# An antibody Fv against a cysteine-rich CPCC domain protein

The binder covered a surface of loops, short strands and helical residues on a cysteine-rich CPCC domain-containing protein from Actinomycetes, where hydrophobic side chains lay among charged groups and exposed backbone. All structures and binding effects described here are a model's predictions, plausible estimates rather than measurements.

Target sequence: MSFYPCPCCGRLVHEAPPGSFQICPVCGWEDDLVQLRWPGVSGANRCSLIEAQRLYWEAGVADPKFVPKVRFPNESWPLEAAFRVVIPEFDDFESDGVMEMEWPEDRTRLYWWRPSFWRRSRGGADSEA

Starting design: VH: EVQLQQSGPELVKPGASVKMSCKASGYDFTSHIMHWVKQKPGQGLEWIGYIDTRDDDSKYNEKFKGKATLTSDKSSSTAYMELSSLTSEDSAVYYCARIPPSGYWGQGTLVTVSA VL: DIVMTQSPATLSVTPGDRVSLSCRASQSLFFSLHWYRQKSHESPRLLIKYANERVSGIPSRFSGSGSGSDFTLSINSVEPEDVGVYYCQNYYGSQLTFGSGTKLEIK

Modelled complex:
């Protein structure tokens, strides 16, 4: 059985592609497609994805009022090995709310940490000719 | 198939309380937020609030704070809403729903407040 | 709080007409705007999610457009079964809001 990662905590928890609105059982992030494509905006969750990642990873424990909660054994949902938080200075995201391109048909191409990230340019192979 | 089955109609007196239910089936009850929506006869849809069925953490539309109380029972996959201090303004159909990307709505519970 | 204003309040049409229903938000929602139709004595039914994505099983005559604060639902050839009230809905800032509604009637 194949699972999809939560973009806040990186755990392979979701049974559907991005945009399911499923609640991550690890960190409580609600799977809102808009907040994945534009990680700096508000949506279903009280905070942006970037803010949620900061609170989850830096604080270690969610404030129940403002951040998702953890309530399960982590061994049931493995961390995707290459997962990392958004780095706005390096990751090529669109400006908040700006649709430069159509939605990718494969919504997993919105995962910024993967080589398949939809905005990732080819390596410098073309300059070698 | 996802289904949300709500409890039957209620006829109640002003000042009383009423508690209605929404039984979920066809999915993991704790995998999605449950929303509640009010619709007075011939009027529009009004969001009451939601409940996170993992721990009953809830958020309310400010208009309904003190009026509505949301709870759930994971063992029966059932969400509940209690309305207190009923007035004629509370006469409406009340829906439970899983709202976007899934459009699953209960059939509604009619509450009629009459002296 | 986000306020969503739908216009017109009532739209009376002849089968086959092309119609447009407007939803205007008091602040930008980006693409977090969804459309429902509610037929008489029924629960609302989701038609369009994320401003422009038609839900499976919804006829191709329905389409959504817009972003930010101005959104449009279009029906390119109205059929008698399209009678009902249409609501826009957002889920933004962990709050859910419905628009005022547009009633679609057949003349």
């Amino acid at each position: 059985m194949s699972f999809y990662p939560c973009p806040c905590c990186g755990r392979l928890v979701h049974e559907a592609p991005p945009g399911s609105f499923q609640i991550c059982p690890v960190c409580g992030w609600e799977d809102d497609l808009v907040q994945l494509r534009w990680p700096g905006v508000s949506g279903a969750n009280r905070c942006s994805l970037i803010e949620a990642q900061r609170l989850y990873w830096e604080a270690g424990v969610a404030d129940p009022k403002f951040v998702p909660k953890v309530r399960f054994p982590n061994e049931s949902w493995p961390l995707e090995a290459a997962f990392r938080v958004v780095i706005p200075e390096f990751d090529d995201f669109e400006s908040d709310g700006v649709m430069e391109m159509e939605w990718p048909e494969d919504r997993t191409r919105l995962y910024w940490w993967r080589p398949s990230f939809w905005r990732r340019s080819r390596g410098g192979a073309d300059s070698e000719a | 198939e996802v289904q949300l089955q709500q409890s039957g109609p209620e006829l109640v007196k002003p000042g009383a309380s009423v508690k209605m239910s929404c039984k979920a089936s066809g999915y993991d009850f704790t995998s999605h937020i449950m929303h509640w929506v009010k619709q007075k006869p011939g009027q529009g849809l009004e969001w009451i609030g939601y409940i996170d069925t993992r721990d009953d953490d809830s958020k309310y539309n400010e208009k309904f704070k003190g009026k509505a109380t949301l709870t759930s029972d994971k063992s029966s996959s059932t969400a509940y809403m209690e309305l207190s201090s009923l007035t004629s303004e509370d006469s409406a159909v009340y829906y439970c729903a899983r709202i976007p990307p899934s459009g699953y709505w209960g059939q509604g519970t009619l509450v009629t407040v009459s002296a | 709080d986000i306020v969503m204003t739908q216009s017109p309040a009532t739209l009376s049409v002849t089968p086959g007409d092309r119609v447009s229903l407007s939803c205007r938000a008091s602040q930008s929602l980006f693409f977090s705007l969804h459309w429902y139709r509610q037929k008489s004595h029924e629960s609302p039914r989701l038609l369009i999610k994320y401003a422009n994505e038609r839900v499976s099983g919804i006829p191709s005559r329905f389409s959504g457009s817009g972003s930010g604060s101005d959104f449009t639902l279009s029906i390119n050839s109205v059929e008698p079964e399209d009678v009902g009230v249409y609501y826009c809905q957002n889920y933004y800032g962990s709050q859910l809001t419905f628009g005022s509604g547009t009633k679609l009637e057949i003349k």

Residues are numbered sequentially along each chain, not by an antibody scheme. At the start, the heavy chain covered target Gly19 through Cys24 and reached Lys69, while the light chain spanned target Glu30, Leu33, Val34, Trp38, the Val41–Ala44 loop, Met99 and Arg107. Each mutant was made from, and compared with, the working design, the best one so far.

## 1. Heavy-chain 54; light-chain 91 and 92

The first mutant changed heavy-chain Arg54 to Phe, light-chain Tyr91 to Ser and light-chain Tyr92 to His. Arg54 had touched target Ile23 and hydrogen-bonded to the Cys24 backbone. Tyr91 had packed on target Phe21, Glu30 and Ala44, hydrogen-bonding to Glu30, and Tyr92 had rested on target Ser42.

It scored below the working design and was dropped. Phe54 lay against target Arg71 and Phe72, while Ser91 and His92 only grazed the target. Lost light-chain packing may have outweighed new salt bridges from heavy-chain Asp52, although no mutation was isolated.

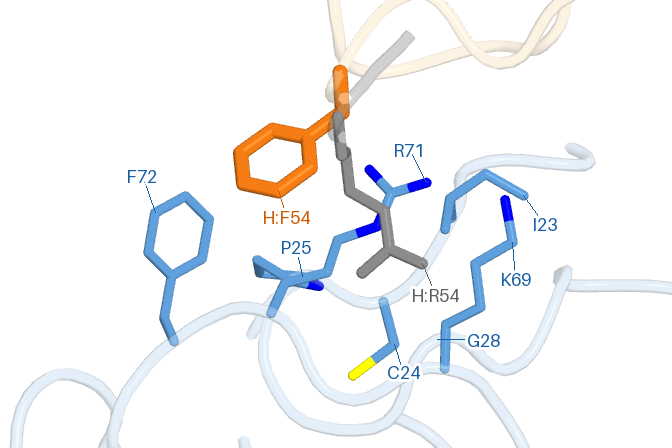
Heavy-chain Arg54 (gray) to Phe (orange), with target residues in blue, including Ile23, Cys24, Arg71 and Phe72. Each close-up shows one of several predicted models, with close polar atoms joined by dashes; a bond that most other predictions lack is treated as absent in the text.

## 2. Heavy-chain 54; light-chain 31 and 91

Heavy-chain Arg54 to Met was combined with light-chain Phe31 to Leu and Tyr91 to Ile. Arg54 and Tyr91 began as above, and Phe31 had packed on target Trp38 and Met99.

The mutant scored about level and was not kept. Met54 met target Arg71, Leu31 met Met99 and Trp103, and Ile91 retained only Ala44. New salt bridges from heavy-chain Asp52 and Asp57 possibly offset the losses.

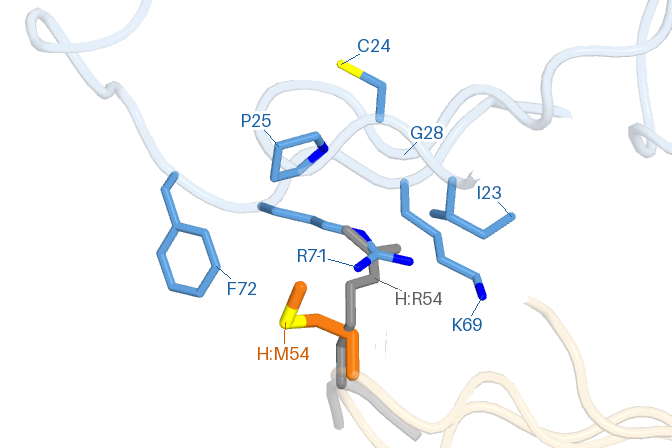
Heavy-chain Arg54 to Met, with target Ile23, Cys24 and Arg71.

## 3. Heavy-chain 32 and 57; light-chain 94

The mutations were heavy-chain His32 to Tyr, heavy-chain Asp57 to Glu and light-chain Ser94 to Gly. His32 had bonded to the target Ser20 backbone and packed on Gln22. Asp57 had brushed target Lys69, and Ser94 target Gly43 and Ala44.

The score hardly moved, and the working design stayed. Tyr32 packed on target Phe21 and Gln22, perhaps compensating for the lost hydrogen bond. Glu57 leaned on target Lys69, and Gly94 made little contact.

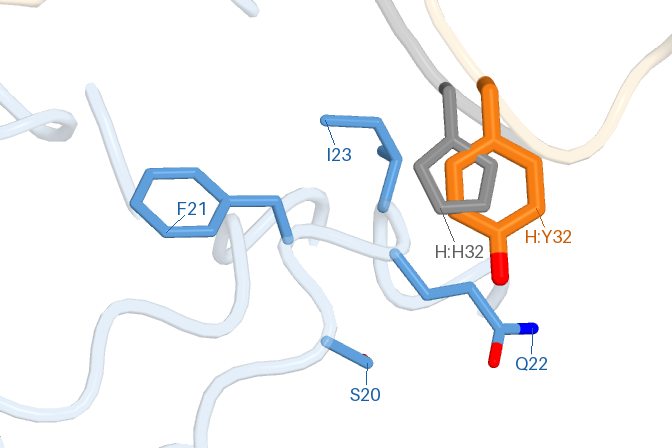
Heavy-chain His32 to Tyr, with target Ser20, Phe21 and Gln22.

## 4. Light-chain 92

Light-chain Tyr92 to Arg replaced the ring lying on target Ser42.

This mutant scored alongside the working design and was set aside. Arg92 packed on target Gly43, suggesting that this loop did not require an aromatic partner. Heavy-chain His32 and Arg54 lost their bonds to the target backbone without evident cost.

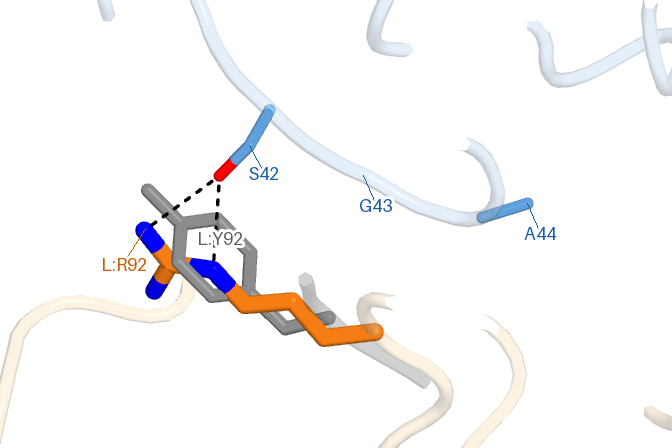
Light-chain Tyr92 to Arg, with target Ser42, Gly43 and Ala44.

## 5. Light-chain 53

Light-chain Glu53 to Asp shortened the acid that formed a salt bridge with target Arg107.

The score was essentially unchanged, and Glu53 stayed. Asp53 made the same bridge, so either length apparently reached the arginine.

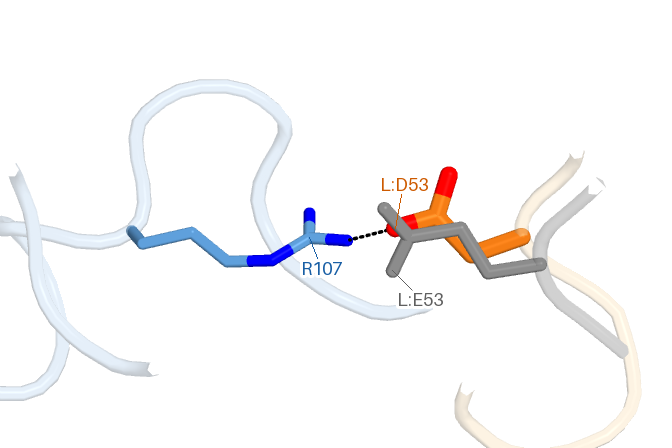
Light-chain Glu53 to Asp, with target Arg107.

## 6. Light-chain 31, 32 and 91

Light-chain Phe31 to Met, Ser32 to Glu and Tyr91 to Phe came together. Phe31 had contacted target Trp38 and Met99, Ser32 had skimmed Val34, and Tyr91 had bonded to Glu30.

The combination scored on a par and was not adopted. Met31 kept both partners, and Phe91 kept target Phe21 and Ala44 but lacked the hydroxyl for Glu30. Glu32 packed on target Val34, close to the like-charged Asp32. Gains elsewhere, including a salt bridge from heavy-chain Asp57 to target Arg46, may have balanced these costs.

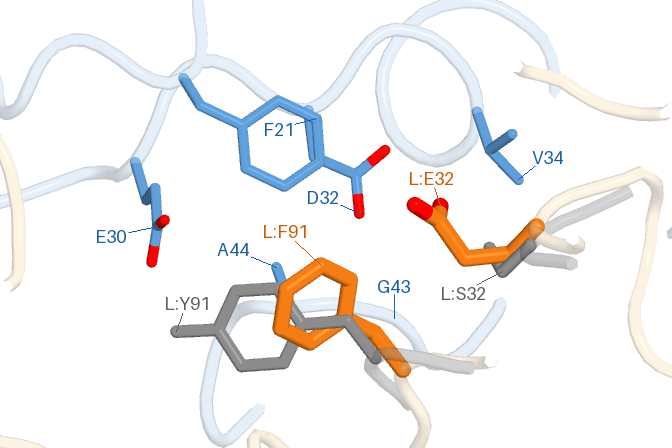
Light-chain Tyr91 to Phe and Ser32 to Glu, with target Phe21, Glu30, Asp32 and Val34.

## 7. Light-chain 93

Light-chain Gly93 to Leu added a side chain where the backbone hydrogen-bonded to that of target Gly43.

Scoring about the same, it left the working design in place. Leu93 preserved the bond and packed on target Arg46. The position evidently had room, but filling it brought no predicted benefit.

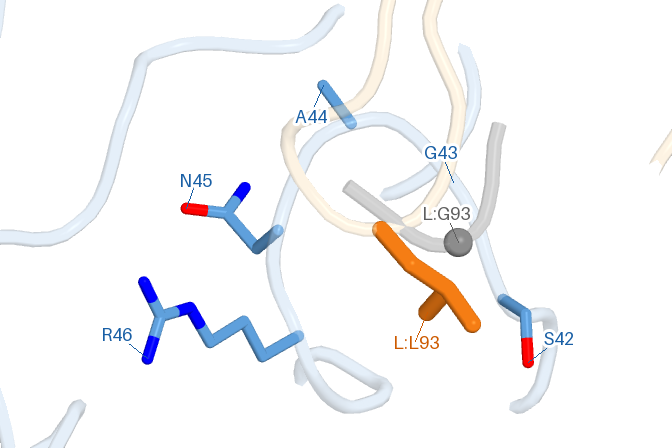
Light-chain Gly93 to Leu, with target Gly43 and Arg46.

## 8. Heavy-chain 30, 55 and 101

This mutant carried heavy-chain Thr30 to Ala, Asp55 to Gly and Pro101 to Val. Thr30 had grazed target Arg71, Asp55 had formed a salt bridge with Lys69, and Pro101 had covered Gly19, Ser20 and Phe21.

It scored level and was not retained. Ala30 and Gly55 had no stable contacts, while Val101 packed on target Ser20 and Phe21. Either the bridge contributed little or added packing, such as heavy-chain Pro100 on target Phe21, made up for it.

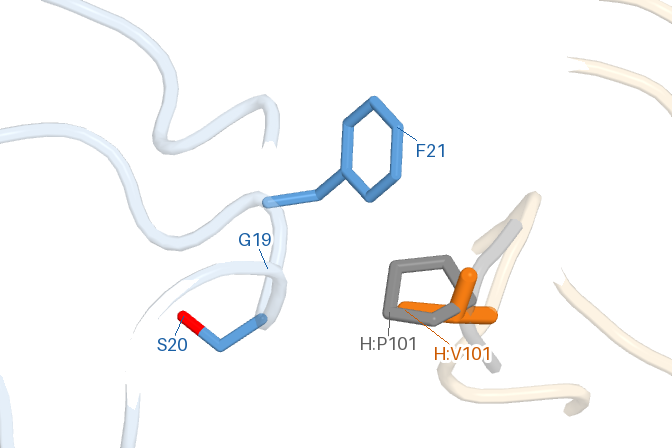
Heavy-chain Pro101 to Val, with target Gly19, Ser20 and Phe21.

## 9. Light-chain 31

Light-chain Phe31 to Leu, alone this time, altered the residue against target Trp38 and Met99.

No real difference in score emerged, so Phe31 remained. Leu31 kept both contacts and reached target Trp103, suggesting that an aliphatic group suited this hydrophobic patch as well as a ring.

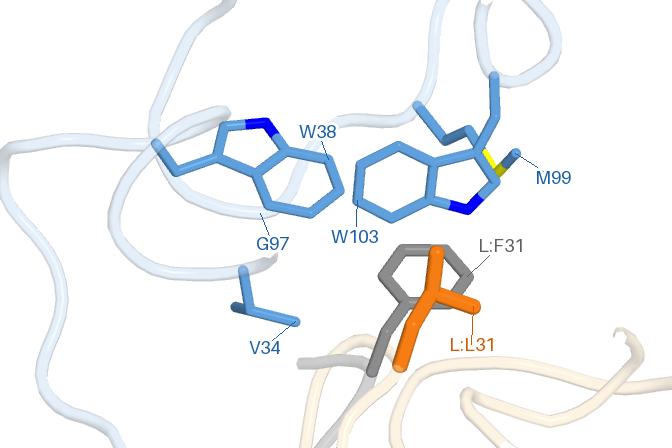
Light-chain Phe31 to Leu, with target Trp38, Met99 and Trp103.

## 10. Heavy-chain 32 and 59; light-chain 91

Heavy-chain His32 to Leu and Lys59 to Gln accompanied light-chain Tyr91 to Val. His32 had engaged target Ser20 and Gln22, Lys59 had sat near the like-charged Arg46, and Tyr91 had spanned Phe21, Glu30 and Ala44.

The mutant scored far below the working design and was discarded. No reliable binding arrangement was predicted, so contacts could not explain the fall. Losing both rings around target Phe21 and Gln22 was one possible cause.

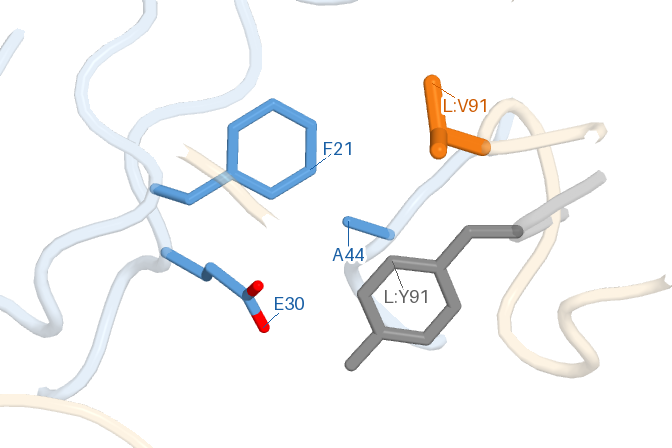
Light-chain Tyr91 to Val, with target Phe21, Glu30 and Ala44.

## 11. Heavy-chain 54; light-chain 31 and 94

Heavy-chain Arg54 to Gly joined light-chain Phe31 to Gly and Ser94 to Phe. Arg54 had contacted target Ile23 and Cys24, Phe31 had contacted Trp38 and Met99, and Ser94 had lightly touched Gly43 and Ala44.

The result was a score near that of the working design, which stood. Both glycines largely lost contact, but Phe94 packed on target Glu30 and Asn45 and bonded backbone to backbone with Ala44, possibly compensating.

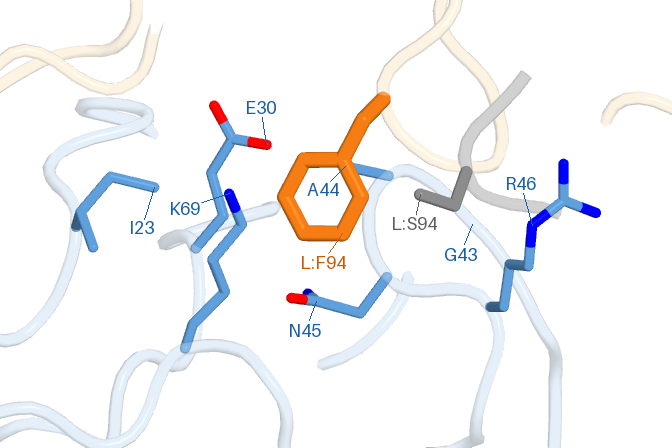
Light-chain Ser94 to Phe, with target Glu30, Ala44 and Asn45.

## 12. Light-chain 94

Light-chain Ser94 to Lys lengthened a residue that had only skimmed target Gly43 and Ala44.

This mutant scored above the working design and replaced it. Lys94 formed a salt bridge with target Glu30, a backbone hydrogen bond with Ala44 and a hydrogen bond to Asn45. Its long, positively charged side chain probably supplied the reach and complementarity that serine lacked.

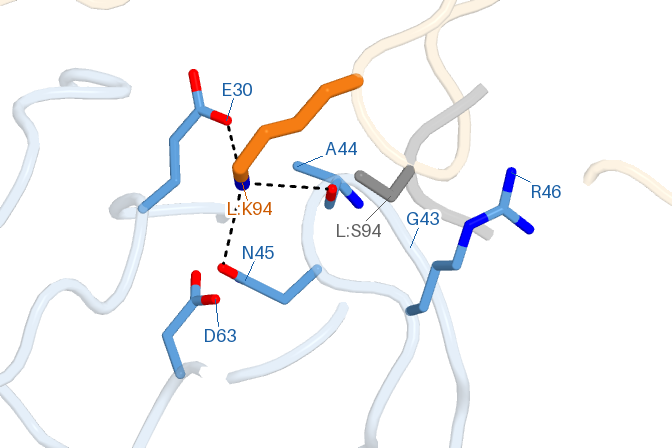
Light-chain Ser94 to Lys, with target Glu30, Ala44 and Asn45.

## 13. Heavy-chain 57

Heavy-chain Asp57 to Ser removed an acid that, in the new working design, packed on target Lys65.

The two designs scored alike, and Asp57 stayed. Ser57 had no lasting contact, implying that the interaction had contributed little.

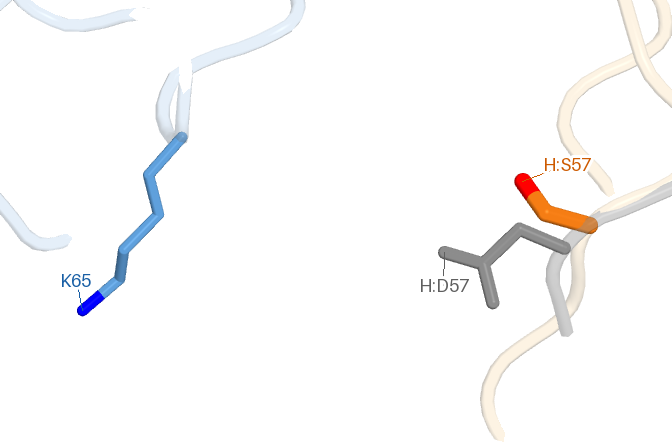
Heavy-chain Asp57 to Ser, with target Lys65.

## 14. Heavy-chain 54; light-chain 30 and 94

Heavy-chain Arg54 to Gly was combined with light-chain Phe30 to Ile and Lys94 to Phe. Arg54 had bonded to the target Cys24 backbone near the like-charged Lys65. Phe30 had packed on target Val41, Asp96 and Gly97, and Lys94 had engaged Glu30, Ala44 and Asn45.

Scoring below the working design, the mutant was dropped. Gly54 lost contact, and Ile30 packed on target Val34, Trp38, Val41 and Gly97. Phe94 kept the Ala44 backbone bond but could not pair with the charge of target Glu30 or bond to Asn45, a likely though unisolated cause.

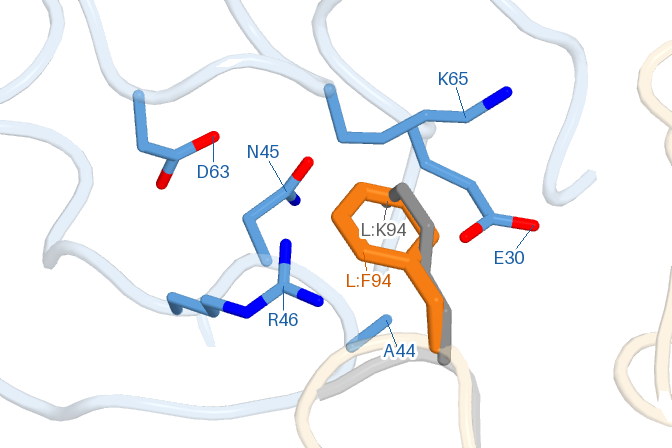
Light-chain Lys94 to Phe, with target Glu30, Ala44 and Asn45.

## 15. Heavy-chain 33 and 100; light-chain 30

Heavy-chain Ile33 to Tyr and Pro100 to Gly came with light-chain Phe30 to Ile. Ile33 had packed on target Ile23, Pro100 had brushed Phe21, and Phe30 had covered Val41, Asp96 and Gly97.

The mutant scored above the working design, and all three mutations were kept. Tyr33 extended across target Ile23 and Glu30, Gly100 made little contact, and Ile30 retained Val41 and Gly97. Heavy-chain Ile99 replaced Pro101 against target Phe21, and heavy-chain Asp57 gained a salt bridge with target Lys69. The larger ring and a more flexible loop may both have helped, but their effects were not separated.

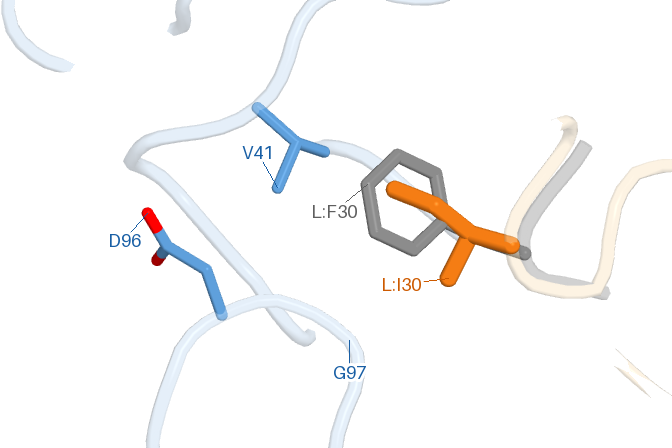
Light-chain Phe30 to Ile, with target Val41, Asp96 and Gly97.

## The final design and the target's preferences

Mutant 15 was the best overall and scored far above the start, with a confidently predicted interface. It carried heavy-chain Tyr33 and Gly100 and light-chain Ile30 and Lys94.

Final design: VH: EVQLQQSGPELVKPGASVKMSCKASGYDFTSHYMHWVKQKPGQGLEWIGYIDTRDDDSKYNEKFKGKATLTSDKSSSTAYMELSSLTSEDSAVYYCARIGPSGYWGQGTLVTVSA VL: DIVMTQSPATLSVTPGDRVSLSCRASQSLIFSLHWYRQKSHESPRLLIKYANERVSGIPSRFSGSGSGSDFTLSINSVEPEDVGVYYCQNYYGKQLTFGSGTKLEIK

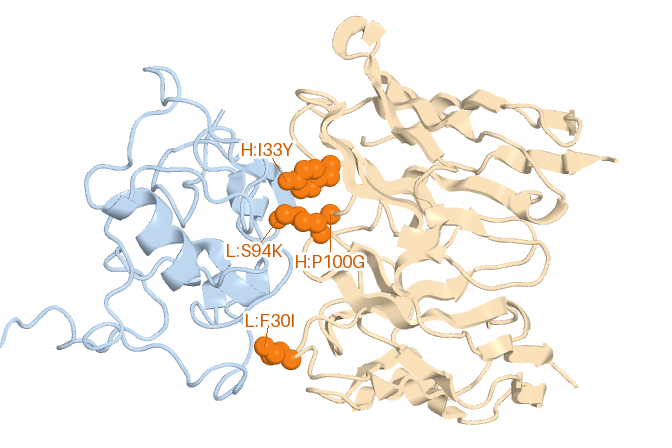
The final complex, with the target pale blue, the binder pale orange and side chains differing from the start as orange spheres.

The predictions favored a binder built around target Phe21 to Ile23, Glu30 and the Gly43–Asn45 loop. The clearest preference was for lysine at light-chain 94, pairing with target Glu30. Nearby, the best design placed aromatic rings at light-chain 91 and heavy-chain 32 and 33, and made backbone hydrogen bonds through heavy-chain Ser31 and light-chain Gly93.

The surroundings appeared more tolerant. Hydrophobic residues at light-chain 30, 31 and 50 covered the target's nonpolar patches, and either acid at light-chain 53 paired with target Arg107. Acids at heavy-chain 55 and 57 faced target Lys69, although each could be removed without a predicted net loss.

The predictions argued against giving up light-chain Lys94 or shrinking light-chain Tyr91 to Ser or Val, though both warnings came from combined mutations, and Ile and Phe at 91 were tolerated in other combinations.